Mutations in a minibinder against Cmr4

The site on Cmr4 poses a problem of mixed chemistry: acidic side chains, exposed backbone and hydrophobic patches share a surface built from helices, strands and loops. A binder has to cover the nonpolar parts while offering partners to any polar groups it takes out of water. The target is this type III-B CRISPR RAMP protein from Deinococcus, possibly just one domain of it, and the binder is a helical miniprotein of 64 residues. All structures here are computed, and each change in binding is a prediction model's judgment of the interface, not a measurement.

Target sequence: MNAELLMWQALTPVHSGTGQSSAGVIDLPIAREGATGFPMLPGSSIKGVLRAWEDPSEQDPAERERRKDALFGYADKRIQDASGKETRESRAGRLTFTDARLLCLPVRSYRGTFAYVTCPLVLSRLRRDLAALGHPLALPEVPEVKENTAQVAGDTLMHGGQVLLEDLDLQAEETASARAWAEALAELSGLGDELRERFALLSDDEFGFLAETATEVTAHIRLDAETKTVAGGALWYEEALPAASLLTSFLLRPQDVTFAPPSSLQLGGKGSVGRGLLSVRAVGR

Starting binder: RDYKGRKLTRLERLPERVEGRRVAHKMALLIMLGIRMGKFDEDFYRELSRLIDMYIEIQRLLAQ

Predicted complex (target, then binder):
Amino acid sequence: MNAELLMWQALTPVHSGTGQSSAGVIDLPIAREGATGFPMLPGSSIKGVLRAWEDPSEQDPAERERRKDALFGYADKRIQDASGKETRESRAGRLTFTDARLLCLPVRSYRGTFAYVTCPLVLSRLRRDLAALGHPLALPEVPEVKENTAQVAGDTLMHGGQVLLEDLDLQAEETASARAWAEALAELSGLGDELRERFALLSDDEFGFLAETATEVTAHIRLDAETKTVAGGALWYEEALPAASLLTSFLLRPQDVTFAPPSSLQLGGKGSVGRGLLSVRAVGR
Amino acid sequence: RDYKGRKLTRLERLPERVEGRRVAHKMALLIMLGIRMGKFDEDFYRELSRLIDMYIEIQRLLAQ
């Protein structure tokens, strides 16, 4: 069983919803991890979209469907057996896709336009996952980060010795640990100087507050003549994971199975204009 | 529970502050939509009441 690390970057805002309306101020929230509350993309959503993606290497529609059934499995499918009887069968697929979990959140910054923000909990978790799956990628040691500080790789985000991120005023510390992680993540993501210069490592608590509060919330208004109410049918708030967000997931496959994801794909509501586009890249074995 | 019984810090109330701004902005949009459509029906007042109740609760938390 081979584990591949998948790097995701939101190219547009992403609404990976919960399937339910909320009683809170945000009517349509995004999917979040139960334990941390961090935004995430469900592995089931990733798997479903990748299953639907057309593979250009096979021209026969029947062979494409058999390959999809073998790799991704199926549930409650009508199957005709050798005697002509119809049964309903389920099959586990050979590919396993984990949830994509937040690696870096883009957060508006007074200097540098925005920062790529993360925290020790996220970085430690990535290291742990790689070790548990036997993935050979080497990453720097994870530092401790004090409350009210931001460890940065240089001065791009700095204003008067501080880093100013949304509602947070943090003391800037330029550290070797932040430089090492900025370099590692810039290489891993392919973002180069964009990430190197904008990397900020915060405490777990301060990152958590930003992951809760710094998502995008958009008002939607419907002025349809048939919708005569001004309440929930005419005005709603929709949450989205911001463009530039970085996430990681794993693809688990048997050694005899080949599969390569496309370089980009759309997750979330179909027919949405300009939402749900992500890049994906498999990171070296 | 809060360690040593201390008052919550400004950081610990950041989600409530953000939610309060969002509720206030949504109330403003709802009122503007009601004015534009000329419609202040039962559904409008029900939603406005819900948002007002949320705002009041948020302000109580922020005052602690």

The binder's first helix runs from the target's F209 past V25 to the region around V230, and its second helix lies near the target's G24 and A231. Every mutation named below is in the binder.

Design 1. R22Q and L30R both alter the first helix. R22 rests against target V25 and V217 and hydrogen-bonds to the backbone of T213, while L30 sits on target V230 and L235. The pair is predicted to be very harmful, and the starting binder is kept. No reliable complex emerges. Glutamine may be too short to reach the backbone, and arginine brings charge to a nonpolar patch, so either could be responsible.

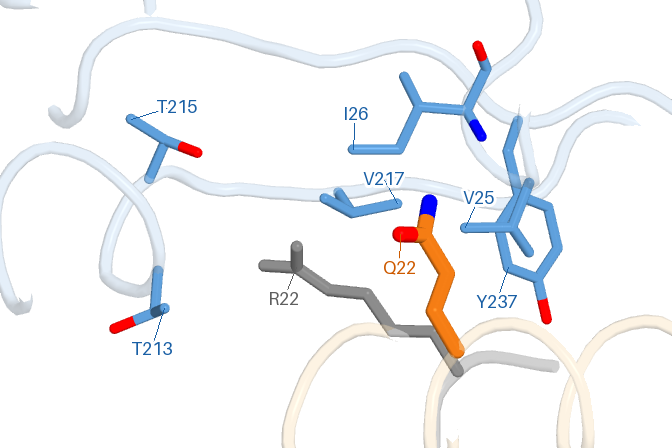
R22Q, overlaid on the earlier pose near target V25, T213 and V217, with the old side chain gray, the new one orange and target residues blue. In every panel, a dashed line is a polar contact in that particular model; the description keeps to bonds found in a majority of the models.

Design 2. The mutations are K26H and L30W. K26 forms a salt bridge with target D27, hydrogen-bonds to the backbone of V25 and lies against V25 and Y237, with its own backbone also bonded to Y237. L30 covers target V230 and L235. The prediction is of severe harm, with no trustworthy placement of the binder, so neither is retained. Histidine lacks lysine's reach and dependable charge, and tryptophan may be too bulky for leucine's place.

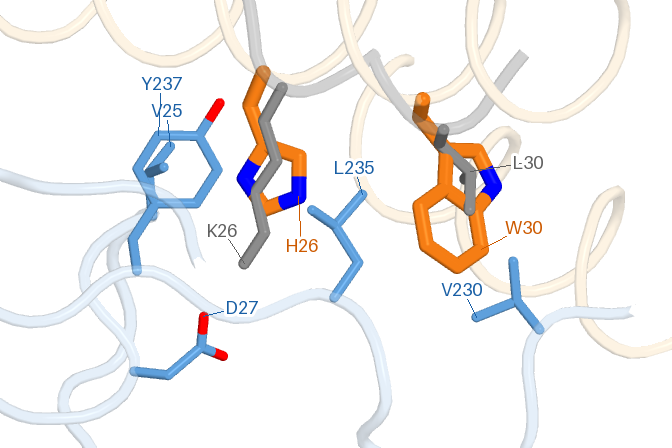
K26H and L30W beside target V25, D27, V230, L235 and Y237.

Design 3. D2Q changes a loop residue with no lasting target contact, and G34A changes a first-helix glycine that just grazes target V230. Together they are predicted to be helpful, giving the best design so far. Neither new residue adds a contact. Elsewhere, binder R10 gains a hydrogen bond to target N148 and a salt bridge with E206, L14 replaces L11 on target F209, and F44 leaves target V230. Alanine may steady the helix, but the contacts at the mutated positions do not explain the gain.

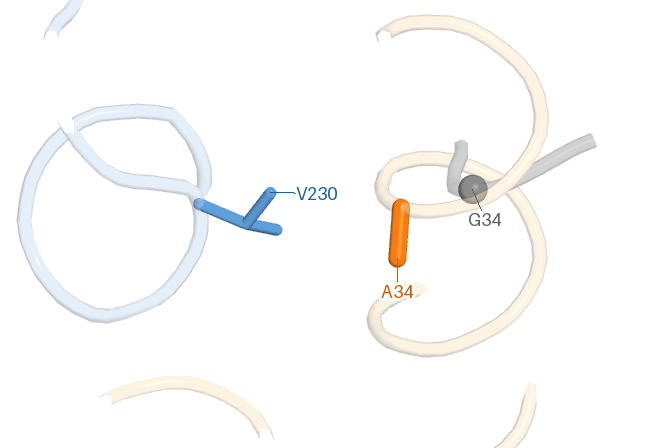
G34A next to target V230.

Design 4. P15E replaces a first-helix proline lying against target F209 and E212. E47Q neutralizes a second-helix glutamate that touches target A231 and sits near the like charge of D27. This combination is also predicted to be helpful, and both mutations are carried forward. E15 stays on F209, and Q47 only brushes target L235. Binder L11 returns to F209, although L30, L33 and M37 each lose some packing. Removing proline could regularize the helix, and removing the charge could ease repulsion, but the effects are not separated.

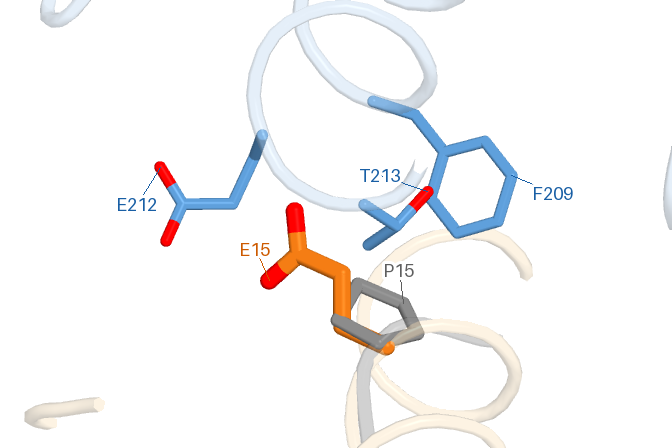
P15E with target F209, E212 and T213.

Design 5. R21A removes the side chain that forms a salt bridge with target D167, and L29K replaces a leucine resting on target L235. The result is predicted to be strongly harmful, leaving design 4 in place. The model cannot seat the binder with confidence. Losing an ion pair and pressing a charge against a hydrophobic residue are both plausible causes.

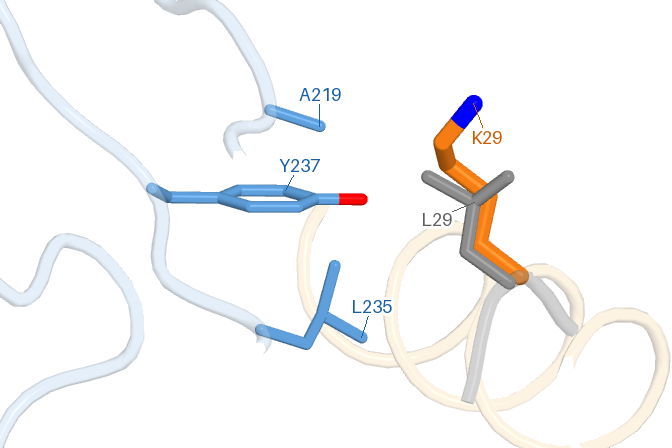
L29K near target A219, L235 and Y237.

Design 6. L11I and L33I exchange leucines for their isomer. L11 contacts target D205, E206 and F209, and L33 contacts target I221. The swaps are predicted to be harmless but bring no clear gain, so they are not kept. I11 has the same neighbors, I33 adds target V230 and L235, and binder R10 picks up a salt bridge with target E147. Both positions appear to accept a similar hydrophobic shape, and extra contacts need not mean better predicted binding.

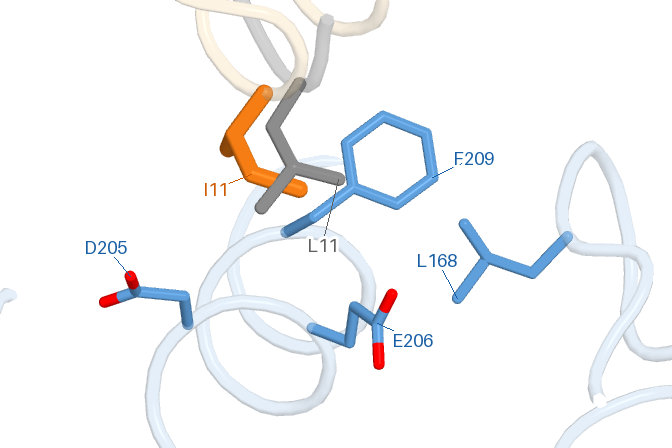
L11I among target L168, D205, E206 and F209.

Design 7. R10E is combined with L11I. R10 bonds to target N148 and pairs with E206, while L11 lies on target D205, E206 and F209. Predicted to be very harmful, this pair is discarded. The binder adopts a different pose, with E10 against target V230 and I11 against I221. Because L11I is tolerated in design 6, the likelier cause is the charge reversal, which would face the target's E206 with another acid.

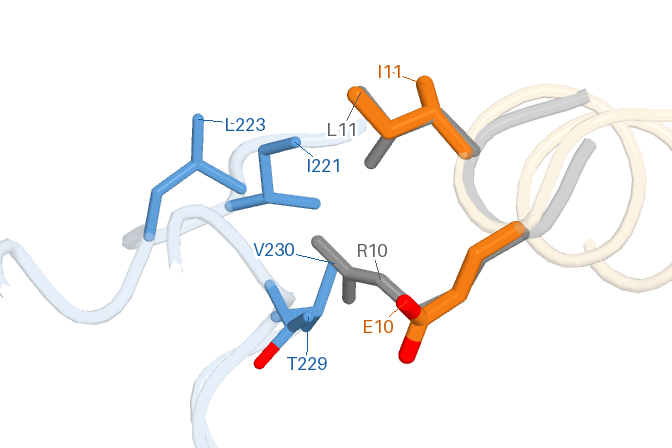
R10E and L11I near target I221, L223, T229 and V230, with the old binder overlaid on the new pose.

Design 8. The first helix receives E15K and H25P. E15 leans on target F209, and H25 makes only glancing contact with target Y237. The predicted harm is large, and design 4 remains the best design so far. No dependable pose is found. A mid-helix proline could distort the backbone just before binder K26, though a contribution from K15 cannot be excluded.

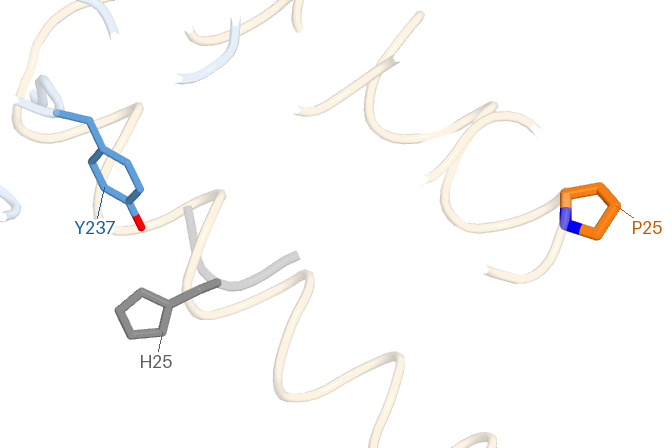
H25P beside target Y237, overlaid on the earlier pose.

Design 9. R22V replaces the arginine that touches target V25 and bonds to the backbone of T213. A34L enlarges an alanine with no persistent target contact. These mutations are predicted to be highly harmful and are dropped, with the binder's position left uncertain. Valine cannot make arginine's side-chain hydrogen bond, so, as in design 1, the loss of that bond may matter. Leucine might also crowd a position that accommodates glycine and alanine.

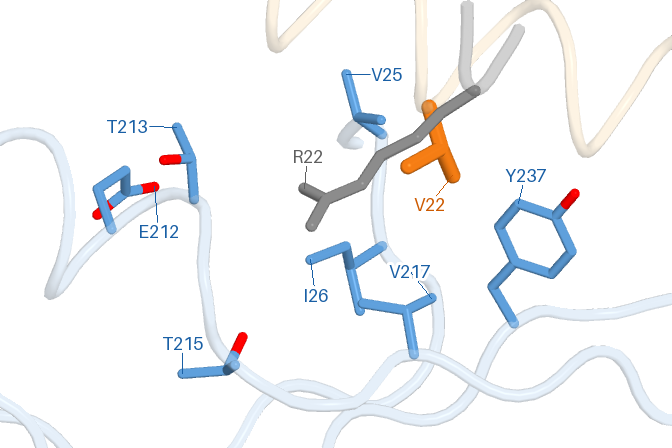
R22V near target V25, T213, V217 and Y237.

Design 10. R21K shortens the partner of target D167, and K26Y replaces the lysine that engages target V25, D27 and Y237. A very harmful effect is predicted, and neither mutation goes forward. There is no credible complex to inspect. Position 21 keeps its charge, which casts more suspicion on tyrosine, unable to form a salt bridge with D27. Arginine's particular geometry at 21 could still matter.

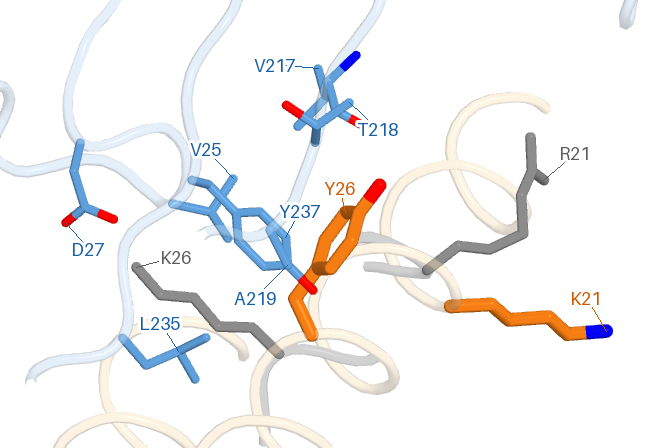
K26Y and R21K overlaid on the earlier pose, with target V25, D27, L235 and Y237.

Design 11. R21N and R50K replace two arginines. R21 pairs with target D167, while R50, on the second helix, lightly touches target A23, G24 and D27. The changes are predicted to be severely harmful, so design 4 stands. The model settles on no convincing arrangement. R50K keeps its charge at a marginal contact, making the loss of R21 the more likely cause.

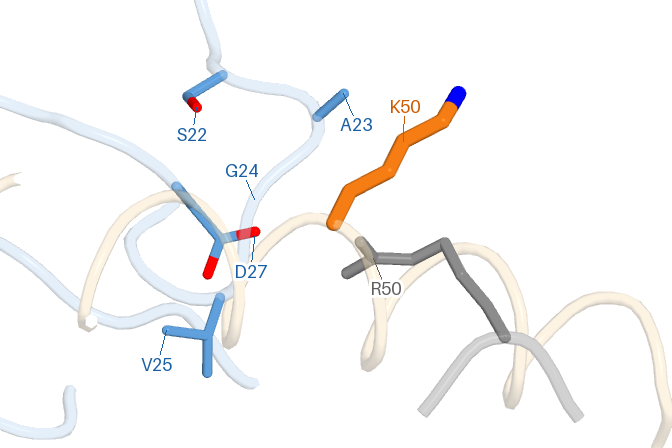
R50K overlaid on the earlier pose, beside target A23, G24, V25 and D27.

Design 12. E19I replaces a first-helix glutamate resting on target V25, and Q47E restores the original residue where glutamine skims target L235. The pair is predicted to be helpful and becomes the best design so far. I19 has no stable target contact, and E47 again touches target A231 near D27. Binder L30 now packs against target V230 and A231, while M54 leaves V25 and E15 comes near the like charge of target E212. Better seating of L30 may contribute, as may removing an acid near an acidic surface. Since both directions of change at 47 accompany gains, neither residue there can be credited.

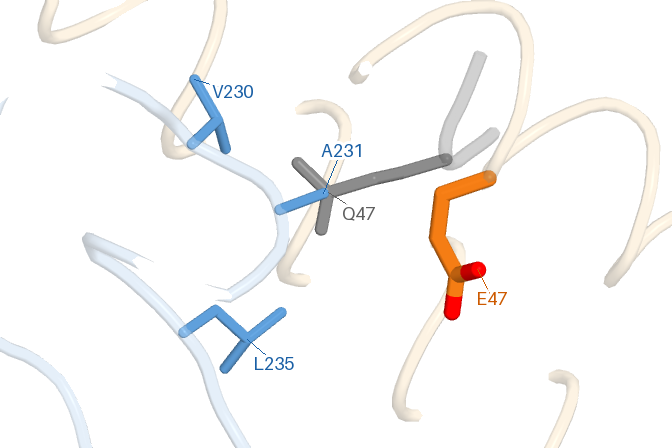
Q47E with target V230, A231 and L235.

Design 13. V23T adds a hydroxyl to a position packed against target V25, and R50E reverses the charge of a residue bonded to the backbone of target G24. The outcome is predicted to be harmful, and design 12 is retained. T23 scarcely reaches V25, E50 holds no contact, and binder L30, L33 and M37 lose some packing. Glutamate cannot donate arginine's hydrogen bond and threonine is less hydrophobic than valine, so both may loosen the hold on this target loop.

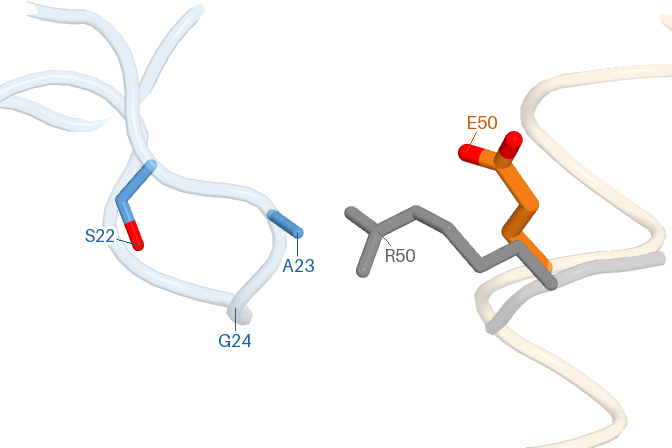
R50E beside target S22, A23 and G24.

Design 14. K26M and K39W replace two lysines. K26 engages target V25, D27 and Y237, while K39, in the loop between the helices, bonds to the backbone of target T227 and K228. The substitutions are predicted to be very harmful and are rejected, with no well-defined pose. Methionine resembles lysine's stem but lacks its charged tip. Every K26 replacement tried accompanies a large predicted loss, suggesting that the tip matters, although tryptophan also gives up K39's side-chain bonding.

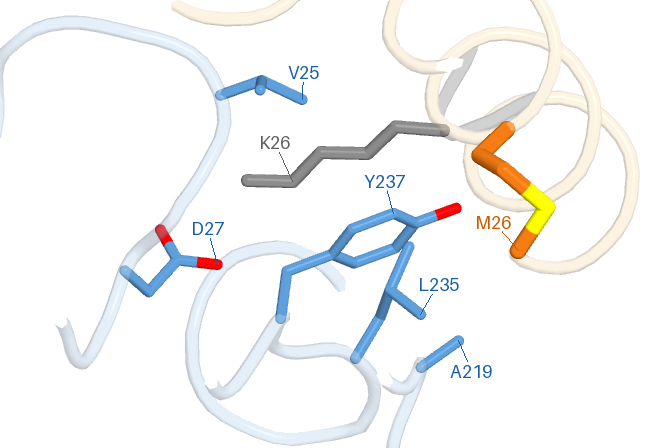
K26M overlaid on the earlier pose, near target V25, D27, L235 and Y237.

Design 15. V18L enlarges a residue touching target T213, and L30G removes the side chain covering target V230, A231 and L235. This is predicted to be harmful, so neither is adopted. L18 still touches T213, but G30 makes only faint contact with L235, and binder L29 and M37 lose packing too. Glycine probably leaves a gap and weakens the helix, while the effect of L18 is unresolved.

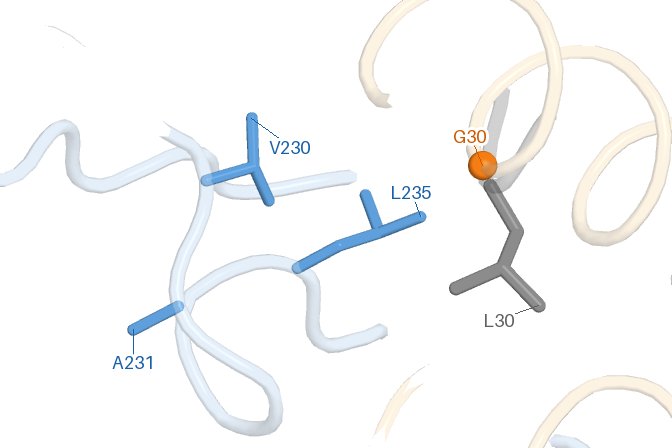
L30G facing target V230, A231 and L235.

Design 12 is the best overall. It differs from the start by D2Q, P15E, E19I and G34A, has a confidently modelled interface and is predicted to bind far better.

Final binder: RQYKGRKLTRLERLEERVIGRRVAHKMALLIMLAIRMGKFDEDFYRELSRLIDMYIEIQRLLAQ

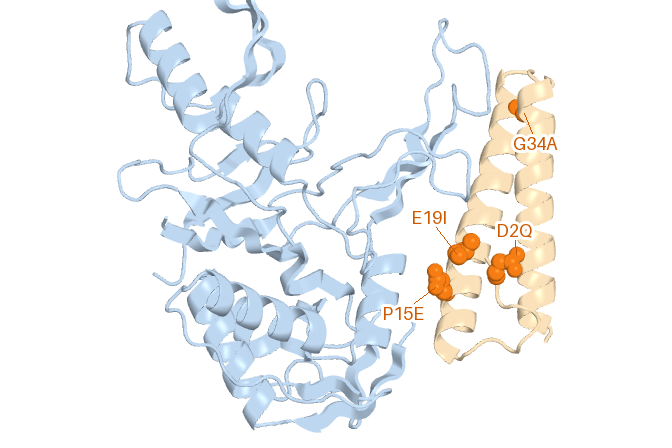
The whole final complex, with the target pale blue, the binder pale orange and the side chains that differ from the start as orange spheres.

For this target, the predictions favor a long helix bearing positive side chains with specific partners. Binder R10 meets target E206 and N148, R21 meets D167, R22 reaches the backbone of T213, and K26 joins D27 to the backbone of V25. Outside that helix, K39 and R50 donate hydrogen bonds to target loops.

They also favor medium-sized hydrophobic residues: binder L11 and L14 on target F209, V23 on V25, and L29, L30, L33 and M37 across the surface formed by I221, L223, V230, L235 and Y237. Isoleucine appears acceptable at 11 and 33. The gains come with glutamine at 2, glutamate at 15, isoleucine at 19 and alanine at 34, while the original anchoring residues stay in place.

The predictions argue against acids at 10 or 50, replacements for R21, R22 or K26, charge at 29 or 30, a much larger or smaller residue at 30, bulk at 34 and proline at 25. Because the mutations come in pairs, each of these preferences remains an inference.